Side-chain swaps in a nanobody against a bacterial toxin

This site on a toxin from Gammaproteobacteria poses a problem of mixed chemistry. Its largely helical surface sets hydrophobic side chains among charged and polar ones, so a binder must cover the first kind without stranding the others away from water or a partner.

Target sequence: MPAYHLTPDAQADLIEIRRYTIQEWGTNQSQSYLSELRQAISLLAESPSLGKHRTDVGTGVLSFPHGSHVIYYIKHSSHIVVFAVLHQRMLPSHHLTQRNII

Starting nanobody (VHH): QVQLVESGGGLVQAGGSLRLSCAASGFTTNNYMVAWFRRAPGKEREFVAAILISSGGTFYTDSVKGRFTISRDHAKNTVSLQMNSLRPEDTAVYYCAAYDLGGDYLFAPPITYWGQGTRVTVSA

Backbone model:
Amino acid sequence: MPAYHLTPDAQADLIEIRRYTIQEWGTNQSQSYLSELRQAISLLAESPSLGKHRTDVGTGVLSFPHGSHVIYYIKHSSHIVVFAVLHQRMLPSHHLTQRNII
Amino acid sequence: QVQLVESGGGLVQAGGSLRLSCAASGFTTNNYMVAWFRRAPGKEREFVAAILISSGGTFYTDSVKGRFTISRDHAKNTVSLQMNSLRPEDTAVYYCAAYDLGGDYLFAPPITYWGQGTRVTVSA
Repeated sequence: MPAYHLTPDAQADLIEIRRYTIQEWGTNQSQSYLSELRQAISLLAESPSLGKHRTDVGTGVLSFPHGSHVIYYIKHSSHIVVFAVLHQRMLPSHHLTQRNII
Repeated sequence: QVQLVESGGGLVQAGGSLRLSCAASGFTTNNYMVAWFRRAPGKEREFVAAILISSGGTFYTDSVKGRFTISRDHAKNTVSLQMNSLRPEDTAVYYCAAYDLGGDYLFAPPITYWGQGTRVTVSA
């Protein structure tokens, strides 16, 4: 039973990170970095309180930095929902206002 | 098959140190994370520290930062938790867990494994 869910927007974010990191670093480094992001998400699913509360983004929103990106998620009773993985320089208010967080 | 075996628990005075070990075997790749959790009597299990096996990257809960160090020994396939400046509130059963991503690297959730736990008691 999966401990986390990636929204379609979060899946698209990971696909774009893969495209960009392959272009900039090559396939091996891209794969290693994406594995680290997935491991971080797995840790957050087990311990959601590691994230920082982001009431500036929305009620119940948590964030967790990894590498050059920030993972955005919400805790549910039995799992987390990751709705965005944005580059650390992106302003969440500009990029998250129209995302489905469920 | 994956096996996790904890060791190193015991009784120690406040201010003292202990080193926990997690022997981790049966993984087919380095694409996994090992974490320590602890459960004090009457409380929920809480995260302590984690290490990414492939990169060596580490994570710590705030209450242990600067006192605990998680590390890996590739030659012995062990992950260790060095616990310094121990406090009575660190008293708990400590569990090793592993999160195995296998060869799938983008969307599949990990397979999770748990050890049996090792007891740490810190006396005042």

All structures and outcomes here are computed predictions, and none comes from an experiment. Numbering runs sequentially along each chain, not by an antibody scheme, and residues belong to the binder unless marked as the target's. Each round alters the current lead, initially the starting nanobody, and is judged against it.

Round 1. Problem: What do L106D and P109G do together in CDR3? Solution: Predicted binding is far weaker. In the lead, L106 rests against target L14, I15 and L34, and P109 against target Y4. The variant cannot be placed reliably, so its contacts are unknown. A charge at a hydrophobic patch and a looser backbone could each be responsible.

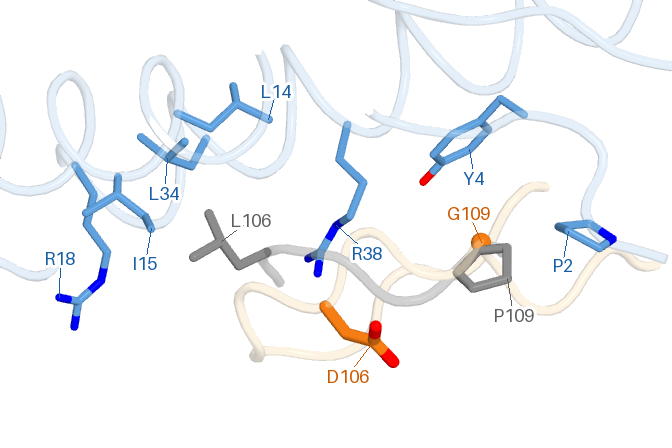
L106D and P109G near target Y4, L14, I15 and L34, with old side chains in gray, new ones in orange and target residues in blue. The close-ups each come from a single predicted structure, whose polar contacts are dashed; only those that persist from model to model count as bonds in the text.

Round 2. Problem: How does L106W fare in CDR3? Solution: It ranks far lower, and no dependable bound structure emerges. Tryptophan is hydrophobic but much bulkier than leucine, which suggests that the patch at target L14, I15 and L34 selects for size and shape too.

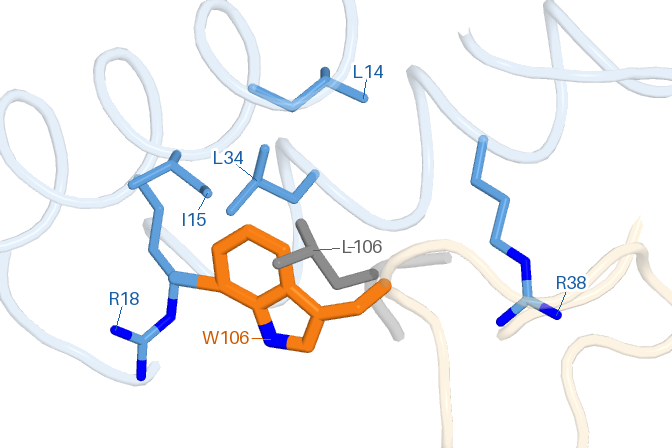
L106W beside target L14, I15, R18, L34 and R38.

Round 3. Problem: What follows from M33L in CDR1? Solution: The ranking hardly moves, and M33 stays. Methionine touches target Q39 and L43, whereas leucine reaches only the glutamine. Elsewhere, Y99 gains a hydrogen bond to target E46 and P109 leaves target Y4, changes that may roughly cancel.

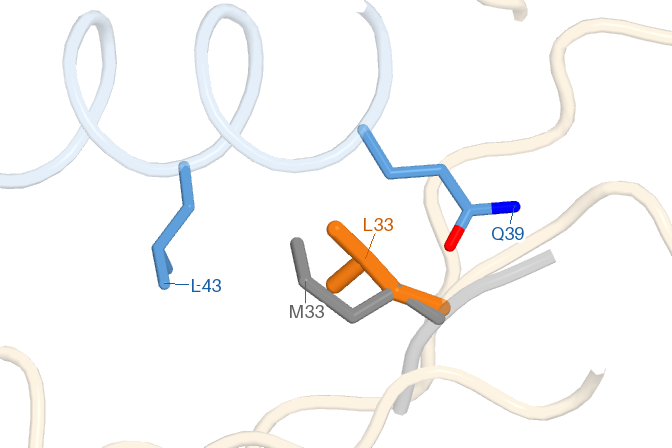
M33L with target Q39 and L43.

Round 4. Problem: How does the design respond to S55K in CDR2? Solution: The swap is expected to hurt badly. Serine hydrogen-bonds to target E36, while the lysine variant has no trustworthy pose. Although lysine complements glutamate in charge, it may be too long for a spot that suits a small hydroxyl.

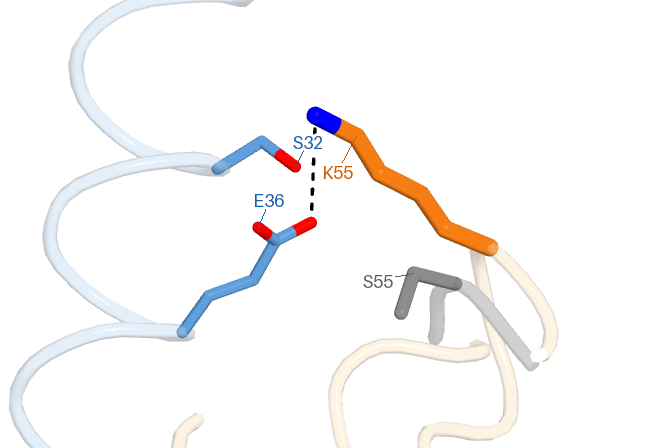
S55K with target S32 and E36.

Round 5. Problem: What is the effect of Y105N in CDR3? Solution: It ranks higher and becomes the current lead. Both residues hydrogen-bond to target R38 through the backbone, so the contacts do not explain the gain.

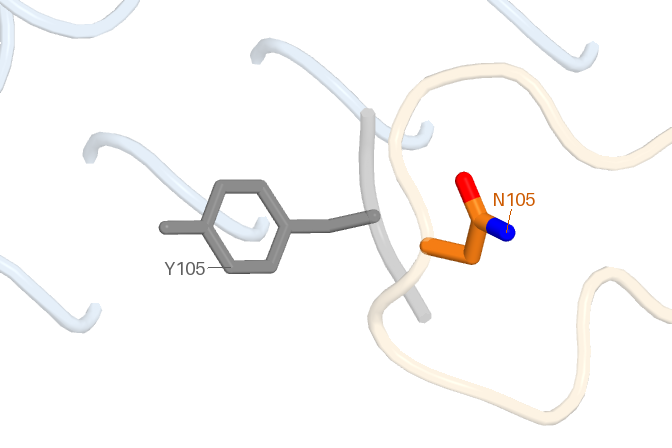
Y105N, with the old binder laid onto the new pose and no target residue close enough to draw.

Round 6. Problem: Where does L52F in CDR2 leave the design? Solution: Predicted binding is far stronger, and the swap is carried forward. Phenylalanine keeps leucine's contacts with target E36 and Q39 and adds target H66, on a strand. The larger ring probably fills space that leucine leaves open. Y99 also shifts from target E46 toward target Q39, S42 and L43, while F47 loses target S47 and L101 loses target Q39.

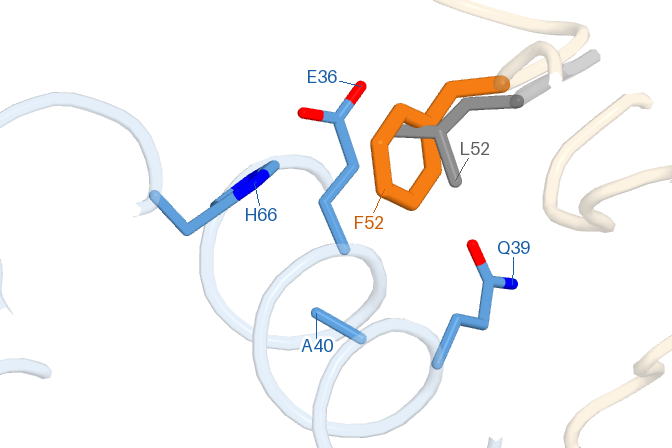
L52F among target E36, Q39, A40 and H66.

Round 7. Problem: What does N105H do in CDR3? Solution: It ranks about level, so the lead keeps N105. The backbone hydrogen bond to target R38 persists with histidine, as it can for a contact that uses no side-chain atoms.

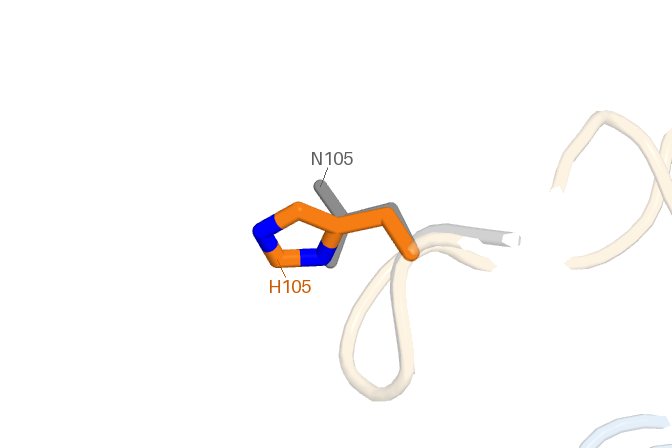
N105H, with no target residue near enough to show.

Round 8. Problem: How does L106E in CDR3 compare with the lead? Solution: It ranks lower. Glutamate forms a salt bridge with target R18 and a backbone hydrogen bond to target R38, but gives up leucine's packing against target L14, I15 and L34. D104 also loses its bond to target Q31, and framework W114 its contact with target E46. The new ion pair apparently cannot repay the lost hydrophobic burial.

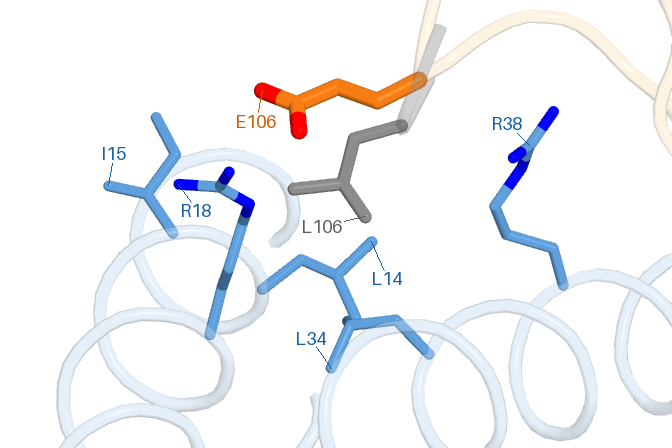
L106E with target L14, I15, R18, L34 and R38.

Round 9. Problem: What comes of A108D in CDR3? Solution: Predicted binding is essentially unchanged, and alanine remains. Either residue bonds to target Y4 and R38 through its backbone, which may explain the tolerance, although D104 loses its hydrogen bond to target Q31.

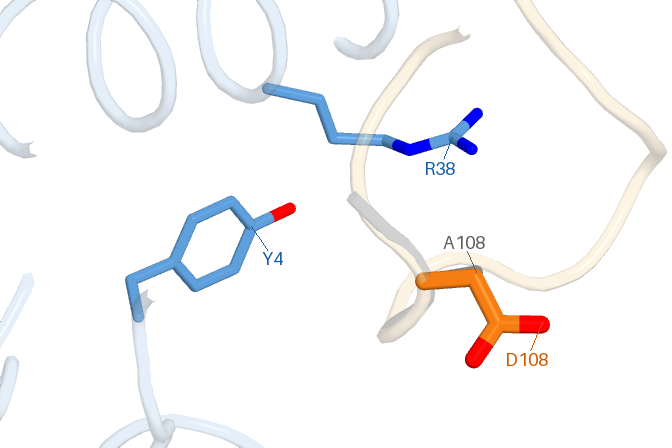
A108D next to target Y4 and R38.

Round 10. Problem: How does G103E in CDR3 turn out? Solution: It is expected to hurt. Glycine just grazes target R38, and glutamate finds no lasting partner. D104 trades its bond to target Q31 for a salt bridge with target R38, and L101 gains target Q39, but Y99 loses contacts with target Q39 and L43. Glycine may permit a loop shape that glutamate disturbs.

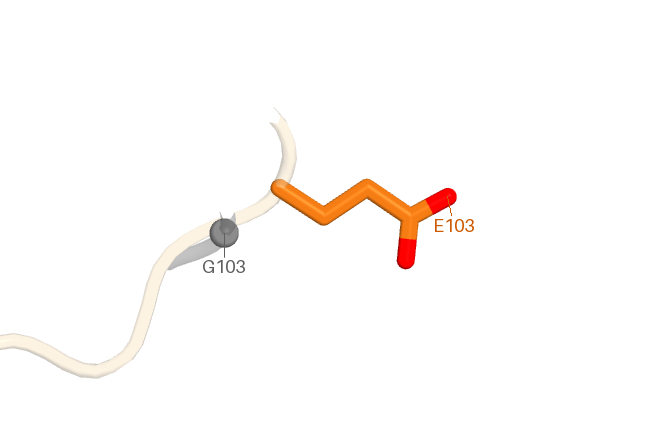
G103E, with no target residue within drawing distance.

Round 11. Problem: What happens with L106Q in CDR3? Solution: Predicted binding is weaker. Glutamine makes a backbone hydrogen bond to target R38 but does not replace leucine against target L14, I15 and L34, and Y99 loses its backbone bond to target Q39. Since glutamine is neutral, the trouble at this position seems to go beyond charge to the loss of a fitted hydrocarbon side chain.

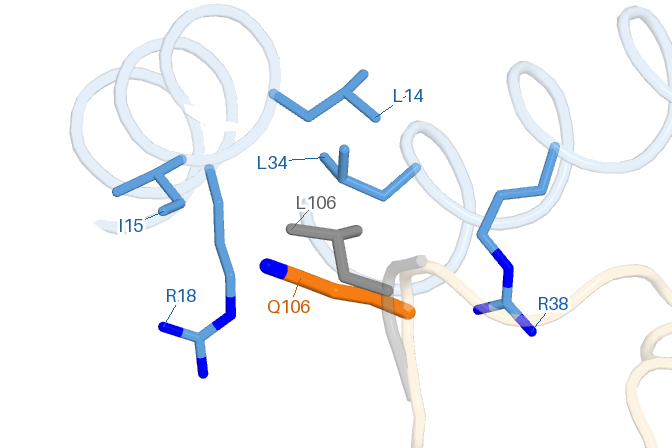
L106Q alongside target L14, I15, R18, L34 and R38.

Round 12. Problem: How do F107Y and P109D fare together in CDR3? Solution: The pair ranks lower. F107 nestles against target L6, Q11 and I15, while tyrosine only brushes target I15 and R38. Aspartate loses proline's contact with target Y4, and the neighbours loosen too, L106 from target L14 and A108 from target Y4. Added polarity probably suits this surface poorly, though neither swap can be blamed alone.

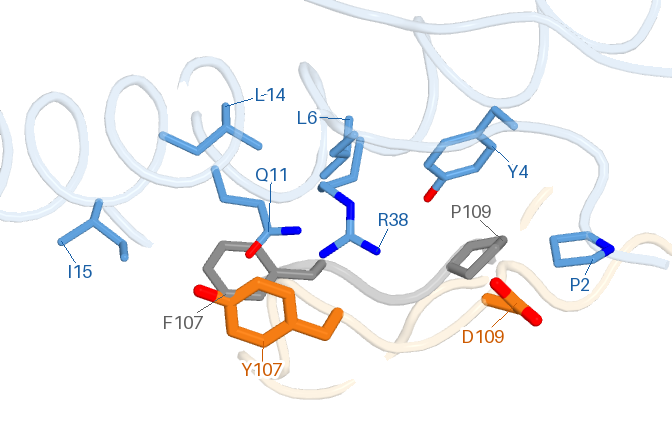
F107Y and P109D near target Y4, L6, Q11, I15 and R38.

Round 13. Problem: What results from L101D with G102P in CDR3? Solution: Together they are expected to help, and both enter the lead. Leucine lies against target S35 and R38; aspartate keeps the first contact and turns the second into a salt bridge. Proline lightly meets target S35, where glycine has no stable contact. N31 gains a hydrogen bond to target S32, while D104 and A108 lose theirs to target Q31 and R38, respectively. Charge pairing, a stiffer loop or both may account for the gain.

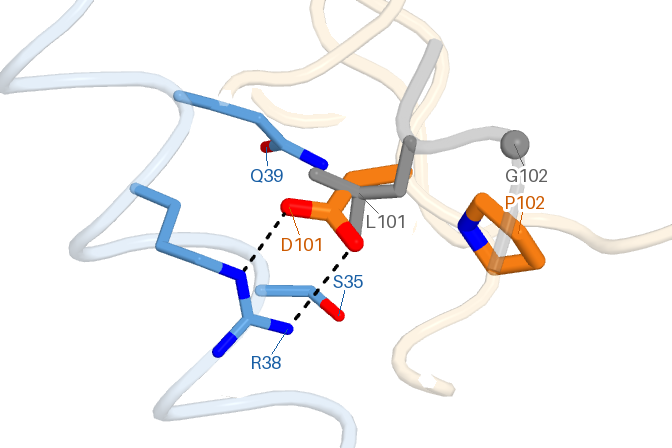
L101D and G102P with target S35, R38 and Q39.

Round 14. Problem: Where does Y99F in CDR3 rank? Solution: About even with the lead, which retains tyrosine. The ring's contacts move from target Q39 and S42 to target S42, L43 and E46, and S54 replaces N31 in bonding to target S32. The tyrosine hydroxyl appears dispensable.

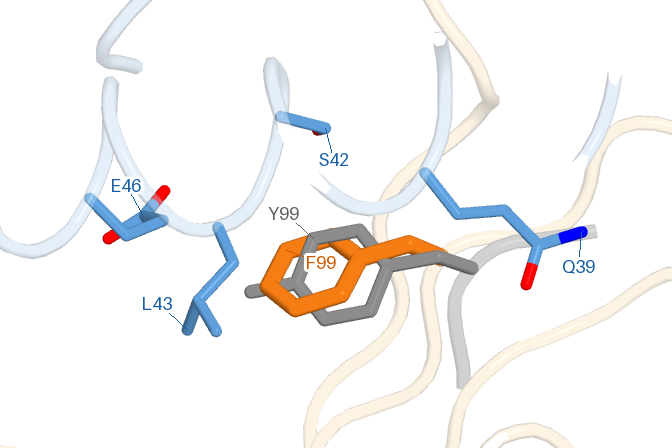
Y99F among target Q39, S42, L43 and E46.

Round 15. Problem: What do Y99H and L106Y do jointly in CDR3? Solution: Predicted binding is much weaker. Histidine keeps target S42 and exchanges target Q39 for L43. Y106 abandons leucine's patch for target L6 and Q11, bonding backbone to backbone with the former, while F107 loses both residues and meets target H5. This looks like a loop displaced by an oversized ring, but histidine's share is not isolated.

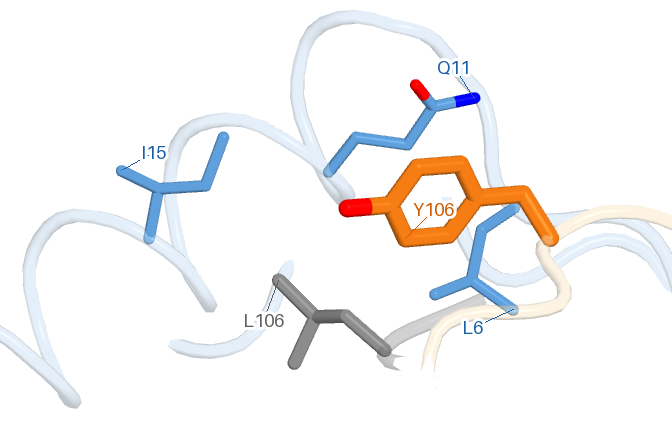
L106Y near target L6, Q11 and I15, with the old binder laid onto the new pose.

Round 16. Problem: How does F52S in CDR2 combine with N105Y in CDR3? Solution: The variant ranks far lower. Serine hydrogen-bonds to target E36 but forfeits the ring's packing against target E36, Q39 and H66. Position 105 keeps its backbone bond to target R38. Both swaps remove residues favored in earlier rounds, so both may contribute.

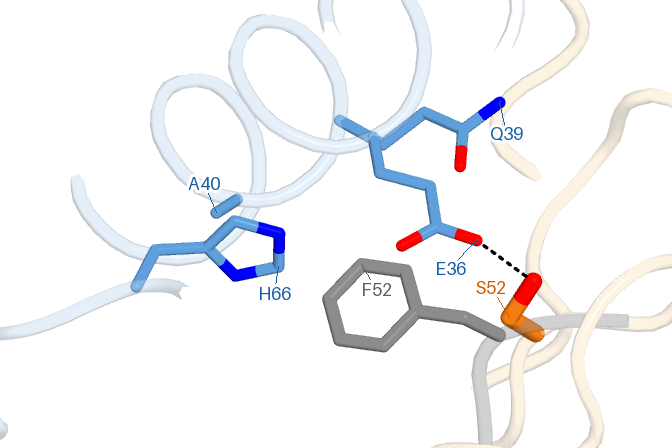
F52S with target E36, Q39, A40 and H66.

Round 17. Problem: What is the outcome of N31K in CDR1 with D101Y in CDR3? Solution: Predicted binding holds steady, and neither is adopted. Lysine hydrogen-bonds to target N28 instead of S32 and keeps the backbone bond to target Q39. Tyrosine still touches target S35 but lacks the salt bridge to target R38, while D104 gains bonds to target R18 and Q31. Either the gains offset that bridge, or it matters little.

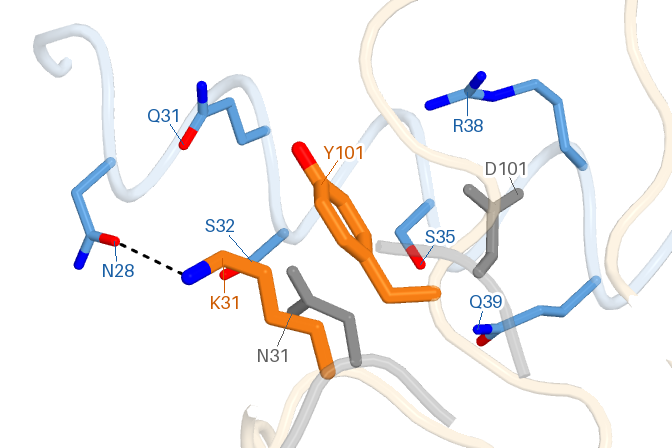
N31K and D101Y with target N28, Q31, S32, S35, R38 and Q39.

The best design overall carries L52F, L101D, G102P and Y105N. It ranks far higher than the start, and its interface is predicted with confidence.

Final sequence: QVQLVESGGGLVQAGGSLRLSCAASGFTTNNYMVAWFRRAPGKEREFVAAIFISSGGTFYTDSVKGRFTISRDHAKNTVSLQMNSLRPEDTAVYYCAAYDDPGDNLFAPPITYWGQGTRVTVSA

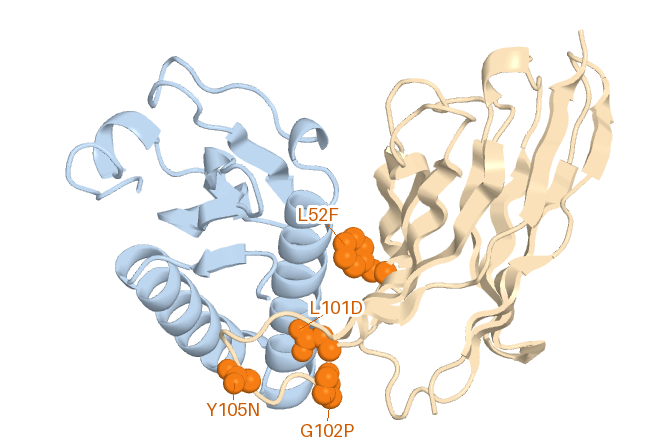
The whole final complex, with the target in pale blue, the binder in pale orange and side chains that differ from the start as orange spheres.

The predictions favor a closely fitted hydrophobic stretch in CDR3: L106 against target L14, I15 and L34, F107 against target L6, Q11, L14 and I15, and P109 against target Y4. The evidence is firmest for L106, since the other two change only in paired swaps. In CDR2, they favor an aromatic ring at 52 that reaches target H66, and a small hydrogen-bonding residue at 55 beside target E36. Framework contacts, untested here, complete the interface: F37, R45 and W114 meet target E46, while F47 and F59 cover target L43, L50 and F64.

Around target R38, the favored arrangement is D101 with P102, plus asparagine or histidine over tyrosine at 105. There is latitude for leucine at 33, phenylalanine at 99 and aspartate at 108. The predictions argue against charged, polar or bulky aromatic residues at 106, lysine at 55, glutamate in place of G103, and giving up well-fitted hydrophobic packing at 52 or 106 for a single hydrogen bond or salt bridge.